Matching a helical minibinder to the greasy, charge-edged face of a winged helix protein

The problem at this site is that greasy and charged groups sit close together. The target is a winged helix DNA-binding protein from Cytophagales, and the face in question offers Phe45, Tyr94, Pro113, Ala114, Met117 and Ile118, which call for nonpolar partners. Among them are charged residues, Glu90, Arg91, Asp92, Arg96 and Asp120, plus exposed backbone in the loop around Gly44. A binder has to cover the greasy part without burying a charge badly, and still suit the polar surroundings.

Target sequence: MITQEEISIREKIFNQMGGFVVFNVNHFLHQVAKKANRDLAKAGFTLQYEQLPVLFVVNFAPDGLLSQQDIANALQKDKSGIQRSIRTLERDGYLRITPDSIDRRKNLIQLTPAGKMIIDQIIEAAKRQDEEVRSQLDPEEVDTLLKLLRKLTALVES

The binder is a 66-residue helical minibinder, and it was altered a few positions at a time, each variant being compared with the best design so far, called the parent here.

Starting binder sequence: SKLKKKLEKALKELEEYYKKNGLDPKKLKSYKDRFEAVIKLIDDDDGDDTSLFIEAIPILAKAYAQ

The predicted pose of the binder on its target:
């Protein structure tokens, strides 16, 4: 439950920061994550929105040849955080960890059939959500938004 | 229904996985029974059974989790 003090704090933050580009992007992403976690919970999944990138990387990479370091590199995240996510996903039955037959020091990460089914459902849900968002905007607004986000991302990465 | 056929295929794959890896038949039976119960709830009518399909995925995941 939100209190009157919390409402007042939120208003002060928006008055100070609401004109900043980064604040608005971050705020939007935060709301997206909250909705996604509610939808996952409603559907009965134990997954968190923040674990989905690991599943995506494994889903779109060649034939289960990814190590934990490969996943960390693809996501530009530290290895220890990725390790925890992978172990959780394995415990829940969405990933399989097997030793590399050539280099036994490496563990290879693959989707289980359940992992493939869940990521396919999540991709379909993401497509429907994107269609819904696009329907609230003119096509030119969508194109401009994507162009601007890509431009800003490129400036920050350089 | 298309969703029902996907679940039936997933069940066959799960059975094959247990056989190939020498996994516990009692564990397979338990998950199979739960999975089939969800399949049975998917009506022969091809209405929107997406929620039932999604409900079945965690059952399948636990069977693979060992």
């Amino acid at each position: 439950m939100i209190t009157q003090e919390e409402i007042s704090i939120r208003e002060k933050i928006f008055n100070q920061m609401g004109g900043f580009v980064v604040f608005n992007v971050n705020h939007f992403l935060h709301q997206v994550a909250k909705k996604a976690n509610r939808d996952l919970a409603k559907a009965g999944f134990t997954l968190q929105y923040e674990q989905l990138p690991v599943l995506f990387v494994v889903n779109f990479a060649p034939d289960g040849l990814l190590s934990q370091q490969d996943i960390a590199n693809a996501l530009q995240k530290d290895k220890s955080g990725i390790q925890r996510s992978i172990r959780t996903l394995e415990r829940d039955g969405y990933l399989r960890i097997t030793p590399d037959s050539i280099d036994r020091r490496k563990n290879l990460i693959q989707l289980t059939p359940a992992g493939k089914m869940i990521i396919d459902q999540i991709i379909e849900a993401a497509k429907r959500q994107d269609e819904e968002v696009r329907s609230q905007l003119d096509p030119e607004e969508v194109d401009t938004l994507l162009k601007l986000l890509r431009k800003l991302t490129a400036l920050v990465e350089s | 229904s298309k969703l029902k056929k996907k679940l039936e295929k997933a069940l066959k794959e799960l059975e094959e996985y247990y056989k190939k890896n020498g996994l516990d038949p009692k564990k397979l039976k338990s998950y199979k029974d739960r999975f089939e119960a969800v399949i049975k709830l998917i009506d022969d009518d091809d209405g929107d059974d997406t929620s039932l399909f999604i409900e079945a995925i965690p059952i399948l995941a636990k069977a693979y989790a060992q």

All the structures and all the binding effects described here were computed; none was measured in a laboratory.

In the starting model, most of the contact came from the binder's third helix. Phe53, Ile54, Ile57, Pro58, Leu60, Ala61 and Tyr64 all lay against the target, while Ala10 on the first helix touched Met117.

The first variant combined A10I and K62L. For it, binding to the target probably deteriorated, so the parent stayed. In the parent, the binder's Ala10 rested on the target's Met117, and Lys62, on the third helix, made a light contact with Asp92. The variant's model gave no reliable placement, so its new contacts are unknown. One plausible factor is that leucine gave up a positive charge beside an acidic residue.

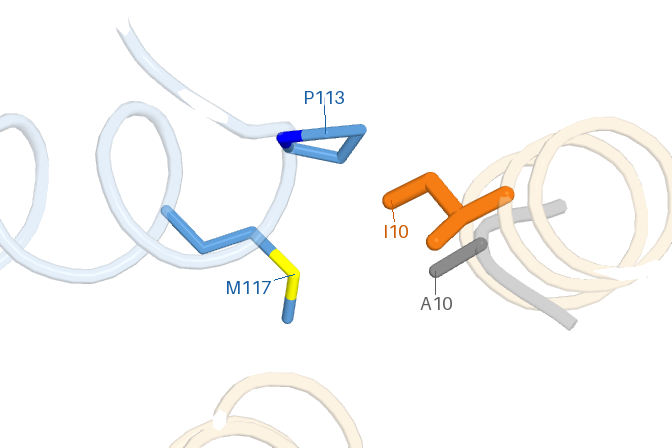
Close-up of A10I near the target's Pro113 and Met117, with the old side chain in gray, the new one in orange and the target's residues in blue. Dashes in these pictures mark polar contacts in a single prediction; the discussion ignores those that don't recur across predictions.

Next came L60Y, K62Q and Y64F together, all on the third helix. What this variant did to predicted binding, relative to the parent, was reduce it, and the parent was kept. Leu60 had been sitting on Ala114, Lys62 had grazed Asp92, and Tyr64 had covered Thr112 and Pro113. No dependable pose came out for the variant. Tyrosine is bulkier and more polar than leucine, which may have suited the spot by Ala114 poorly, but the three changes can't be separated.

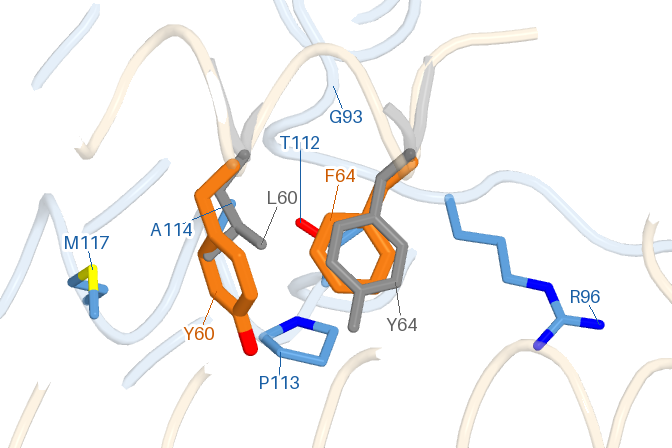
Close-up of Y64F and L60Y, with the target's Gly93, Arg96, Thr112, Pro113, Ala114 and Met117.

The variant with I54L and I57F followed. In simulations of the complex, it was predicted to bind far less favorably than the parent, which therefore carried on. Ile54 had touched Phe45 and Gln121, and Ile57 had nestled against Met117 and Ile118. Where the new side chains would settle was not resolved. I54L keeps a greasy side chain of the same size, so the larger, flat ring of I57F is the likelier source of trouble, though that is only an inference.

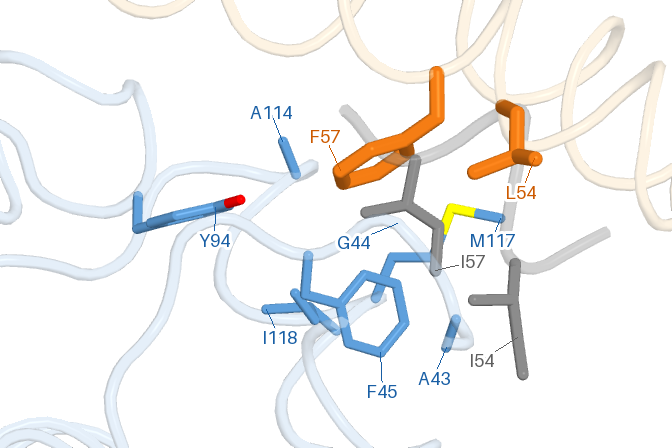
Close-up of I57F and I54L, with the target's Ala43, Gly44, Phe45, Tyr94, Ala114, Met117 and Ile118.

Another variant carried E13D, A61I and A65S. With these in place, predicted binding fell sharply, and the parent was retained. Ala61 had fitted against Gly93 and Tyr94. Glu13, on the first helix, had only brushed Pro113, and Ala65, in the tail, had lightly met Glu90, Arg91, Asp92 and Gly93. The variant's own contacts could not be read with any trust. Isoleucine is much larger than alanine, so crowding at position 61 is a reasonable suspicion.

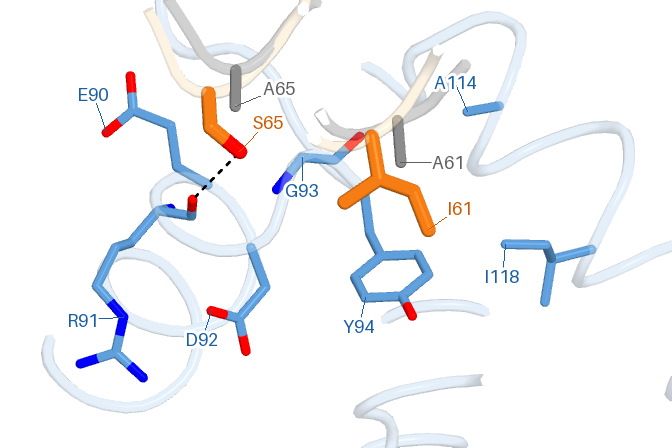
Close-up of A61I and A65S, with the target's Glu90, Arg91, Asp92, Gly93, Tyr94, Ala114 and Ile118.

Then T50V, I57K and A65E were tried together. According to the prediction, this variant bound the target much worse than the parent, which stayed in place. Ile57 had been in greasy contact with Met117 and Ile118, while Thr50 had skimmed Gln121 and Ala65 had lain near Glu90 and Asp92. The model offered no trustworthy view of the replacements. Lysine's charge is a poor match for the nonpolar side chains that Ile57 had covered, which probably contributed.

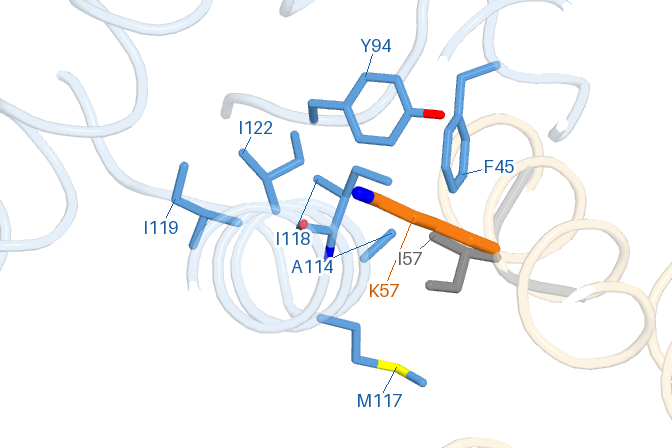
Close-up of I57K, laid onto the earlier design's pose, with the target's Phe45, Tyr94, Ala114, Met117, Ile118, Ile119 and Ile122.

A10I came back, this time with F53M and P58S. Under these changes, the predicted interface became neither stronger nor weaker to any clear degree, and the parent was not replaced. This time the pose could be read. Ile10 touched Met117, just as Ala10 had. Met53 kept only a light hold on Met117 and Gln121, where Phe53 had made firmer contact with both, and Ser58 lost the contact Pro58 had made with Phe45. Leu60 also picked up Pro113, and that gain may have offset the losses.

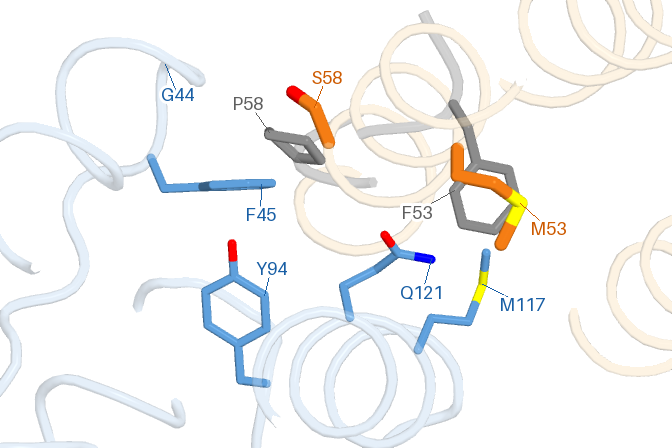
Close-up of F53M and P58S, with the target's Gly44, Phe45, Tyr94, Met117 and Gln121.

The next variant joined I54G, I57F and A61E. For it, binding to the target probably deteriorated, and by a wide margin, so the parent remained. Before the changes, Ile54 covered Phe45 and Gln121, Ile57 met Met117 and Ile118, and Ala61 touched Gly93 and Tyr94. Afterward, the arrangement was too uncertain to describe. Glycine has no side chain with which to cover Phe45, which is one likely loss among three simultaneous changes.

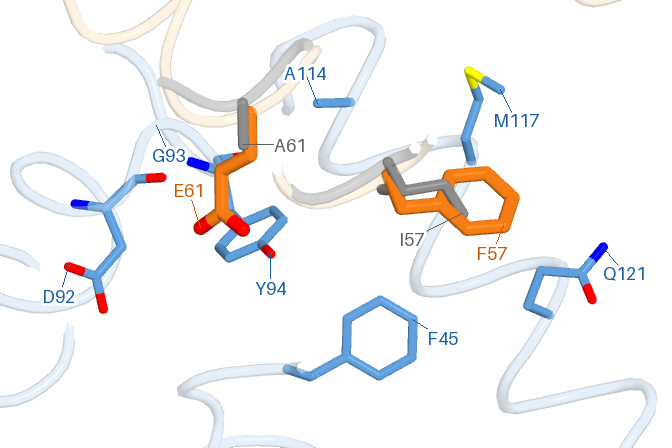
Close-up of I57F and A61E, laid onto the earlier design's pose, with the target's Phe45, Asp92, Gly93, Tyr94, Ala114, Met117 and Gln121.

Y17Q and Y64M were paired in the following variant. What they did to predicted binding, relative to the parent, was reduce it greatly, and neither was carried forward. Tyr17, on the first helix, had lain lightly by Arg96, and Tyr64 had covered Thr112 and Pro113. The contacts of Gln17 and Met64 remained unclear. Both changes removed an aromatic ring, and a flexible methionine may be a weak stand-in for tyrosine's broad, partly polar surface.

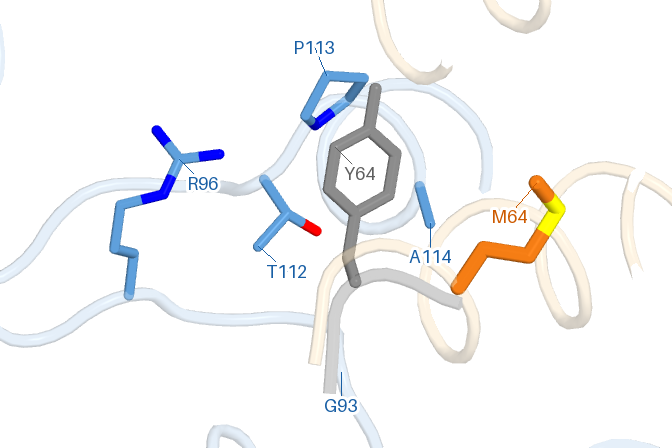
Close-up of Y64M, laid onto the earlier design's pose, with the target's Gly93, Arg96, Thr112, Pro113 and Ala114.

F53E and A65L made up another variant. In simulations of the complex, it was predicted to bind far less favorably than the parent, which was kept. Phe53 had pressed against Met117 and Gln121, and Ala65 had lightly touched the stretch from Glu90 to Gly93. Nothing firm could be said about where the new side chains went. Glutamate puts a negative charge where a greasy ring had met Met117, a likely penalty, although A65L may have hurt as well.

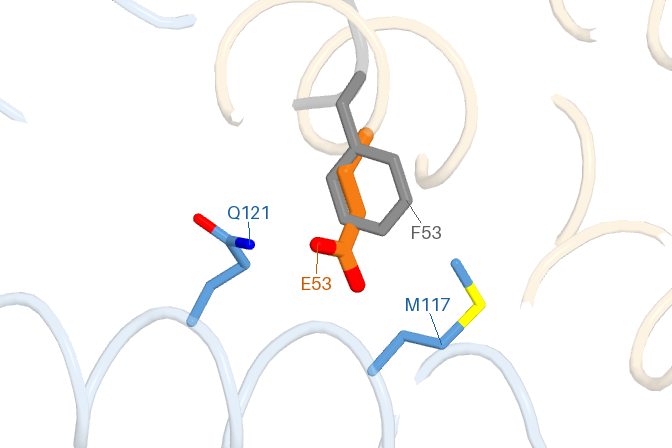
Close-up of F53E, with the target's Met117 and Gln121.

The variant after that contained E13L, F53W and L60N. With them in place, predicted binding fell a long way, and the parent stood. Phe53 had contacted Met117 and Gln121, Leu60 had rested on Ala114, and Glu13 had just reached Pro113. The model did not settle on a believable new arrangement. Asparagine is polar and smaller than leucine, so a loss of greasy contact at Ala114 is a fair guess.

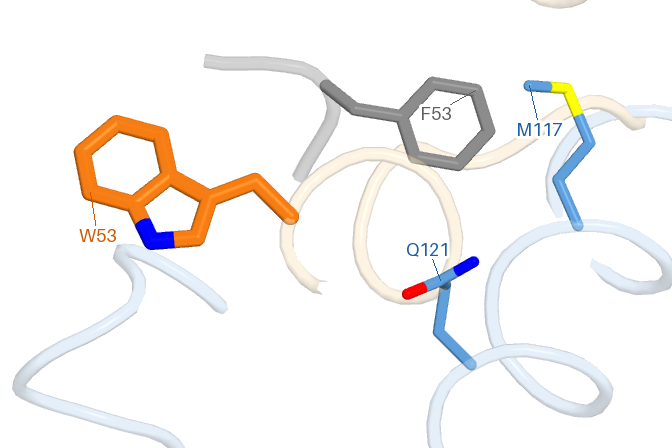
Close-up of F53W, laid onto the earlier design's pose, with the target's Met117 and Gln121.

F53K was then combined with L60Y. According to the prediction, this variant bound the target worse than the parent, so both changes were dropped. The residues replaced were again Phe53, on Met117 and Gln121, and Leu60, on Ala114. Their successors could not be placed with any assurance. A lysine charge facing Met117 would be a poor exchange for an aromatic ring, but L60Y changed a contact residue too.

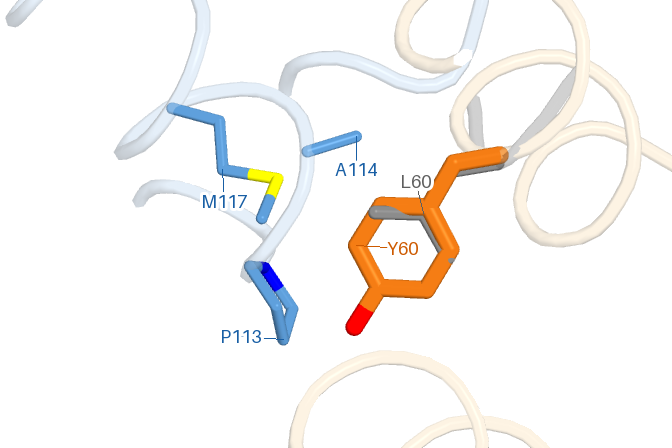
Close-up of L60Y, with the target's Pro113, Ala114 and Met117.

I54E and Y64W came together. Under these changes, the predicted interface became weaker, and the parent held its place. Ile54 had covered Phe45 and Gln121, and Tyr64 had covered Thr112 and Pro113. The outcome for those contacts is unknown, since the pose was not dependable. A charged glutamate is an unlikely partner for the ring of Phe45, which may explain part of the drop.

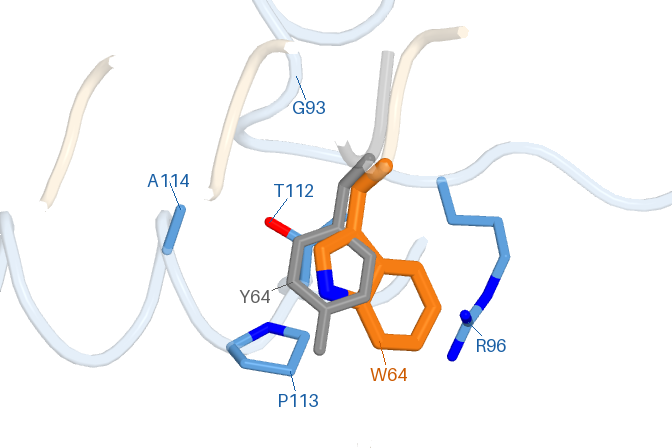
Close-up of Y64W, with the target's Gly93, Arg96, Thr112, Pro113 and Ala114.

The next variant held F53L, I54L and P58R. For it, binding to the target probably improved, and by a large margin, so it became the new parent. Leu53 kept Gln121 but gave up Phe53's contact with Met117. Leu54 held the same two partners as Ile54, Phe45 and Gln121. Arg58 added the most contact: its side chain formed a hydrogen bond to the backbone of Ala43 and lay against Gly44 and Phe45, where Pro58 had touched only Phe45. Elsewhere, Lys6 reached Met117, Leu60 gained Pro113 and Tyr64 gained Gly93, while Ala61 lost Gly93. Arginine's length and polarity may suit this loop, but no variant tested P58R alone.

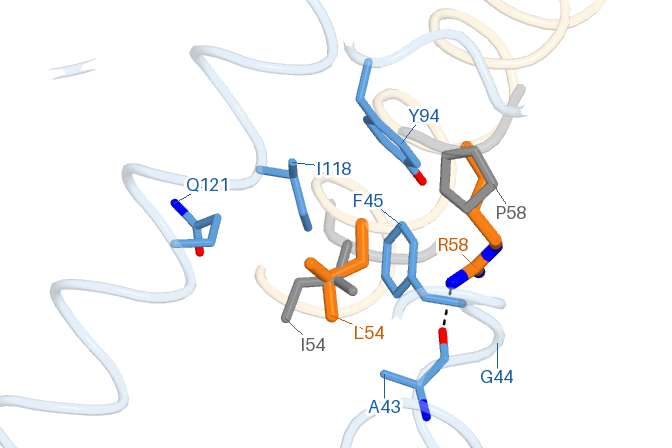
Close-up of I54L and P58R, with the target's Ala43, Gly44, Phe45, Tyr94, Ile118 and Gln121.

On that parent, L53F and Y64H were tried. What they did to predicted binding was reduce it heavily, and the parent with Leu53 and Tyr64 was kept. On paper the contacts looked good. Phe53 regained Met117 while holding Gln121, and His64 kept Gly93, Thr112 and Pro113 and added a hydrogen bond to Arg96. Leu7 and Ala10 also reached Met117, though Lys6 let go of it. These contacts don't explain the large drop.

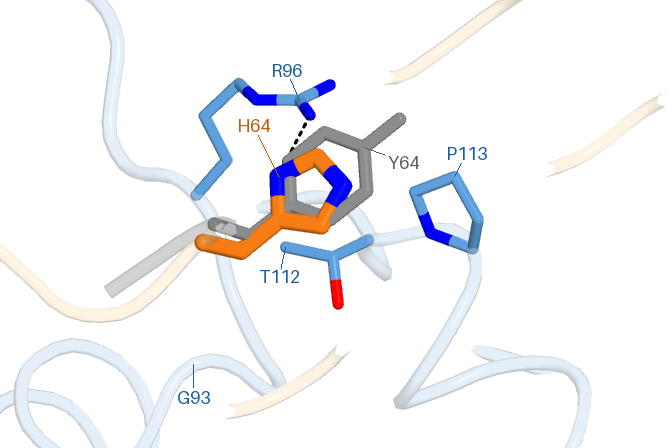
Close-up of Y64H, with the target's Gly93, Arg96, Thr112 and Pro113.

D43E and A65G formed the following variant. In simulations of the complex, it was predicted to bind more favorably than the parent, and it took over as the new parent. Position 43 lies in a loop of the binder and had no lasting contact with the target, either as aspartate or as glutamate. In the tail, Ala65 had rested on Asp92, whereas Gly65 made only light contact with Glu90, Arg91, Asp92 and Gly93. The contacts therefore don't show where the gain came from, or which change supplied it.

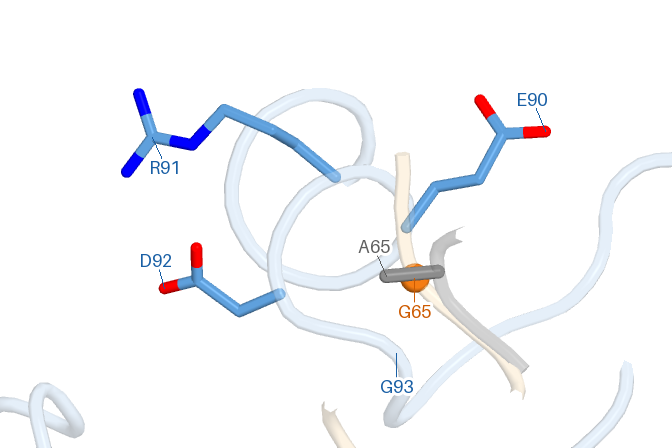
Close-up of A65G, with the target's Glu90, Arg91, Asp92 and Gly93.

The next variant brought L54F, L60F and Q66N. With these in place, predicted binding fell far below the parent, which was retained. Phe54 kept Phe45 and added Ala43 and Gln121. Phe60 kept Ala114 but exchanged Pro113 for Met117. Asn66 preserved the backbone-to-backbone hydrogen bond with Arg91 that Gln66 had made. Since contact was hardly lacking, the extra bulk of the two phenylalanines may have come at a cost in fit, though the contacts alone don't prove it.

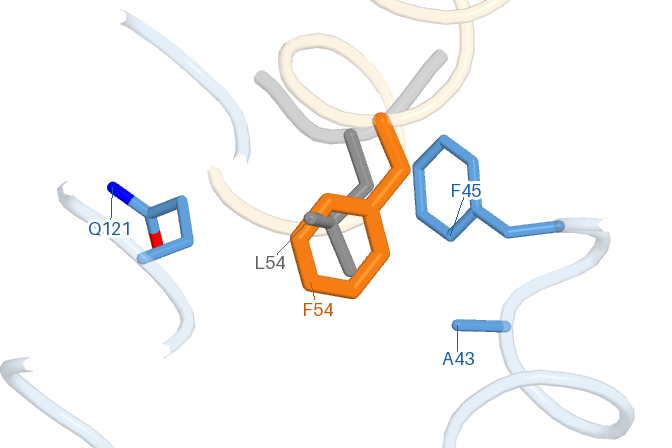
Close-up of L54F, with the target's Ala43, Phe45 and Gln121.

E36N was tested alongside Y64F. According to the prediction, this variant bound the target worse than the parent, so the parent went on unchanged. Position 36, on the second helix, met nothing on the target before or after. Phe64 touched the same residues as Tyr64, namely Gly93, Thr112 and Pro113, and Glu13 gained Pro113. What phenylalanine lacks is tyrosine's hydroxyl, and losing that polar group may have mattered.

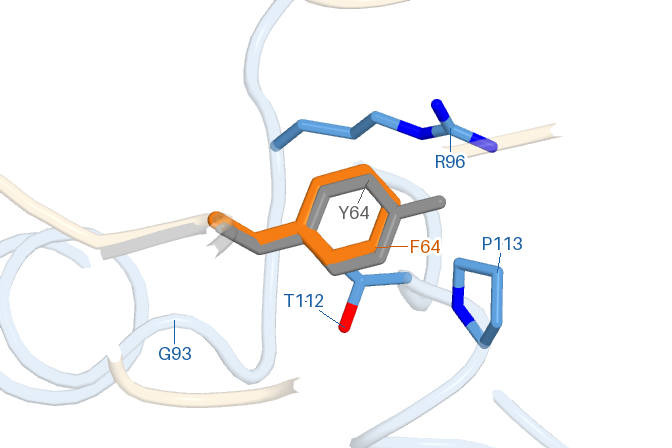
Close-up of Y64F, with the target's Gly93, Arg96, Thr112 and Pro113.

Y64F then appeared with I59V. Under these changes, the predicted interface became weaker, and the parent stayed. Position 59, on the third helix, had no lasting contact with the target as either residue. Phe64 again reproduced tyrosine's contacts, Glu13 again met Pro113, and Lys6 even formed a salt bridge with Asp120. The shared change, Y64F, is thus a natural suspect, with the missing hydroxyl again the simplest reason, but I59V could have acted through the binder's own packing.

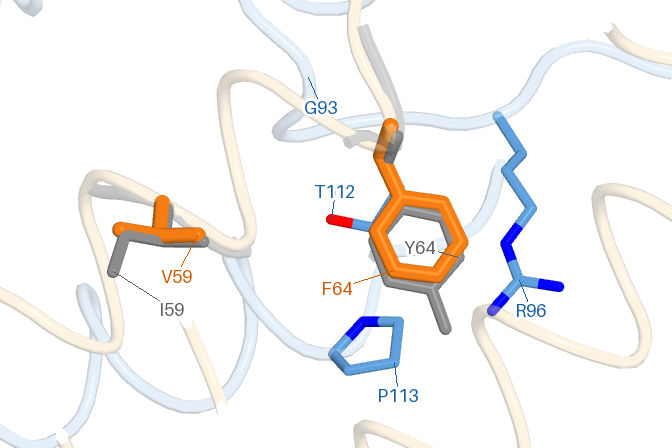
Close-up of Y64F and I59V, with the target's Gly93, Arg96, Thr112 and Pro113.

K4A and K6Q altered the first helix. For this variant, binding to the target probably deteriorated badly, and neither change was adopted. Lys4 had made no lasting contact, and Ala4 made none either. Lys6 had lain along Met117, whereas Gln6 only skimmed Met117 and Asp120. Arg58 also lost its contact with Gly44. Glutamine is neutral, so it gave up a positive charge near Asp120, a likely part of the loss.

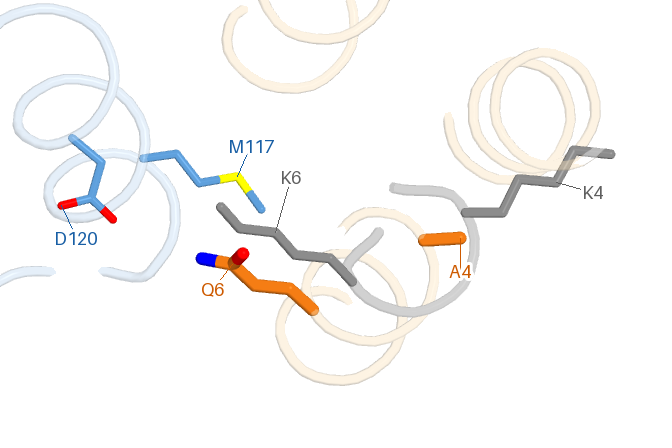
Close-up of K6Q and K4A, with the target's Met117 and Asp120.

The best design overall was therefore the parent that carried D43E, F53L, I54L, P58R and A65G, and it was predicted to bind far better than the starting binder.

Best binder sequence: SKLKKKLEKALKELEEYYKKNGLDPKKLKSYKDRFEAVIKLIEDDDGDDTSLLLEAIRILAKAYGQ

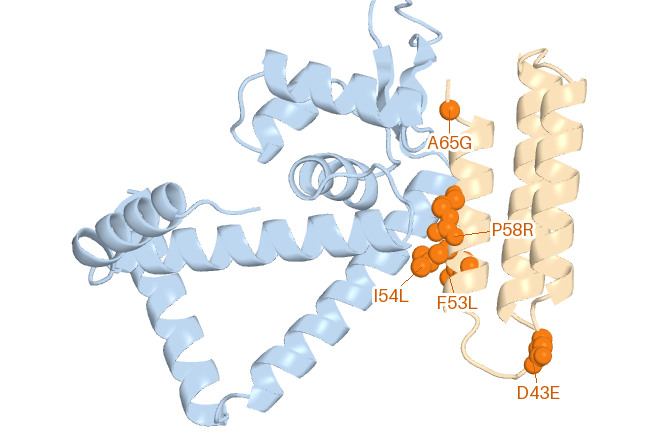
The whole final complex, with the target in pale blue, the binder in pale orange, and the side chains that differ from the start shown as orange spheres.

Taken together, the predictions favor a binder whose third helix covers the greasy surface with side chains of the right size. Position 57 held isoleucine throughout, against Phe45, Met117 and Ile118 in the best model, and every variant with phenylalanine or lysine there was predicted to fare far worse. Position 60 favored leucine, beside Pro113 and Ala114; tyrosine, phenylalanine and asparagine appeared only in variants predicted to be weaker. At position 54, leucine worked in the best design, over Phe45, while glycine, glutamate and phenylalanine all came with predicted losses. Leucine also sat in a losing variant with I57F, so it was no guarantee by itself. Position 53 ended as leucine beside Gln121, and charged residues there went with a predicted loss of binding.

Position 64 favored tyrosine, against Gly93, Thr112 and Pro113. Phenylalanine, methionine, tryptophan and histidine all came with predicted losses, though always alongside other changes. Position 61 favored a small alanine next to Tyr94. At position 58, a long, polar arginine that can reach the loop at Ala43 to Phe45 looks promising, with the credit shared among three changes. Lysine at position 6, near Met117 and Asp120, also seems worth keeping, and so does the tyrosine at 17 beside Arg96. In the tail, glycine at 65 was accepted, while serine, glutamate and leucine appeared only in variants predicted to be much weaker.

What the predictions disfavor is charge facing Phe45 or Met117, extra bulk at positions 57, 60 and 61, and the assumption that more contacts mean a better predicted result. Several variants kept or gained contacts and were still predicted to bind worse. Because nearly every variant mixed changes, these lessons are best treated as starting points for testing one change at a time.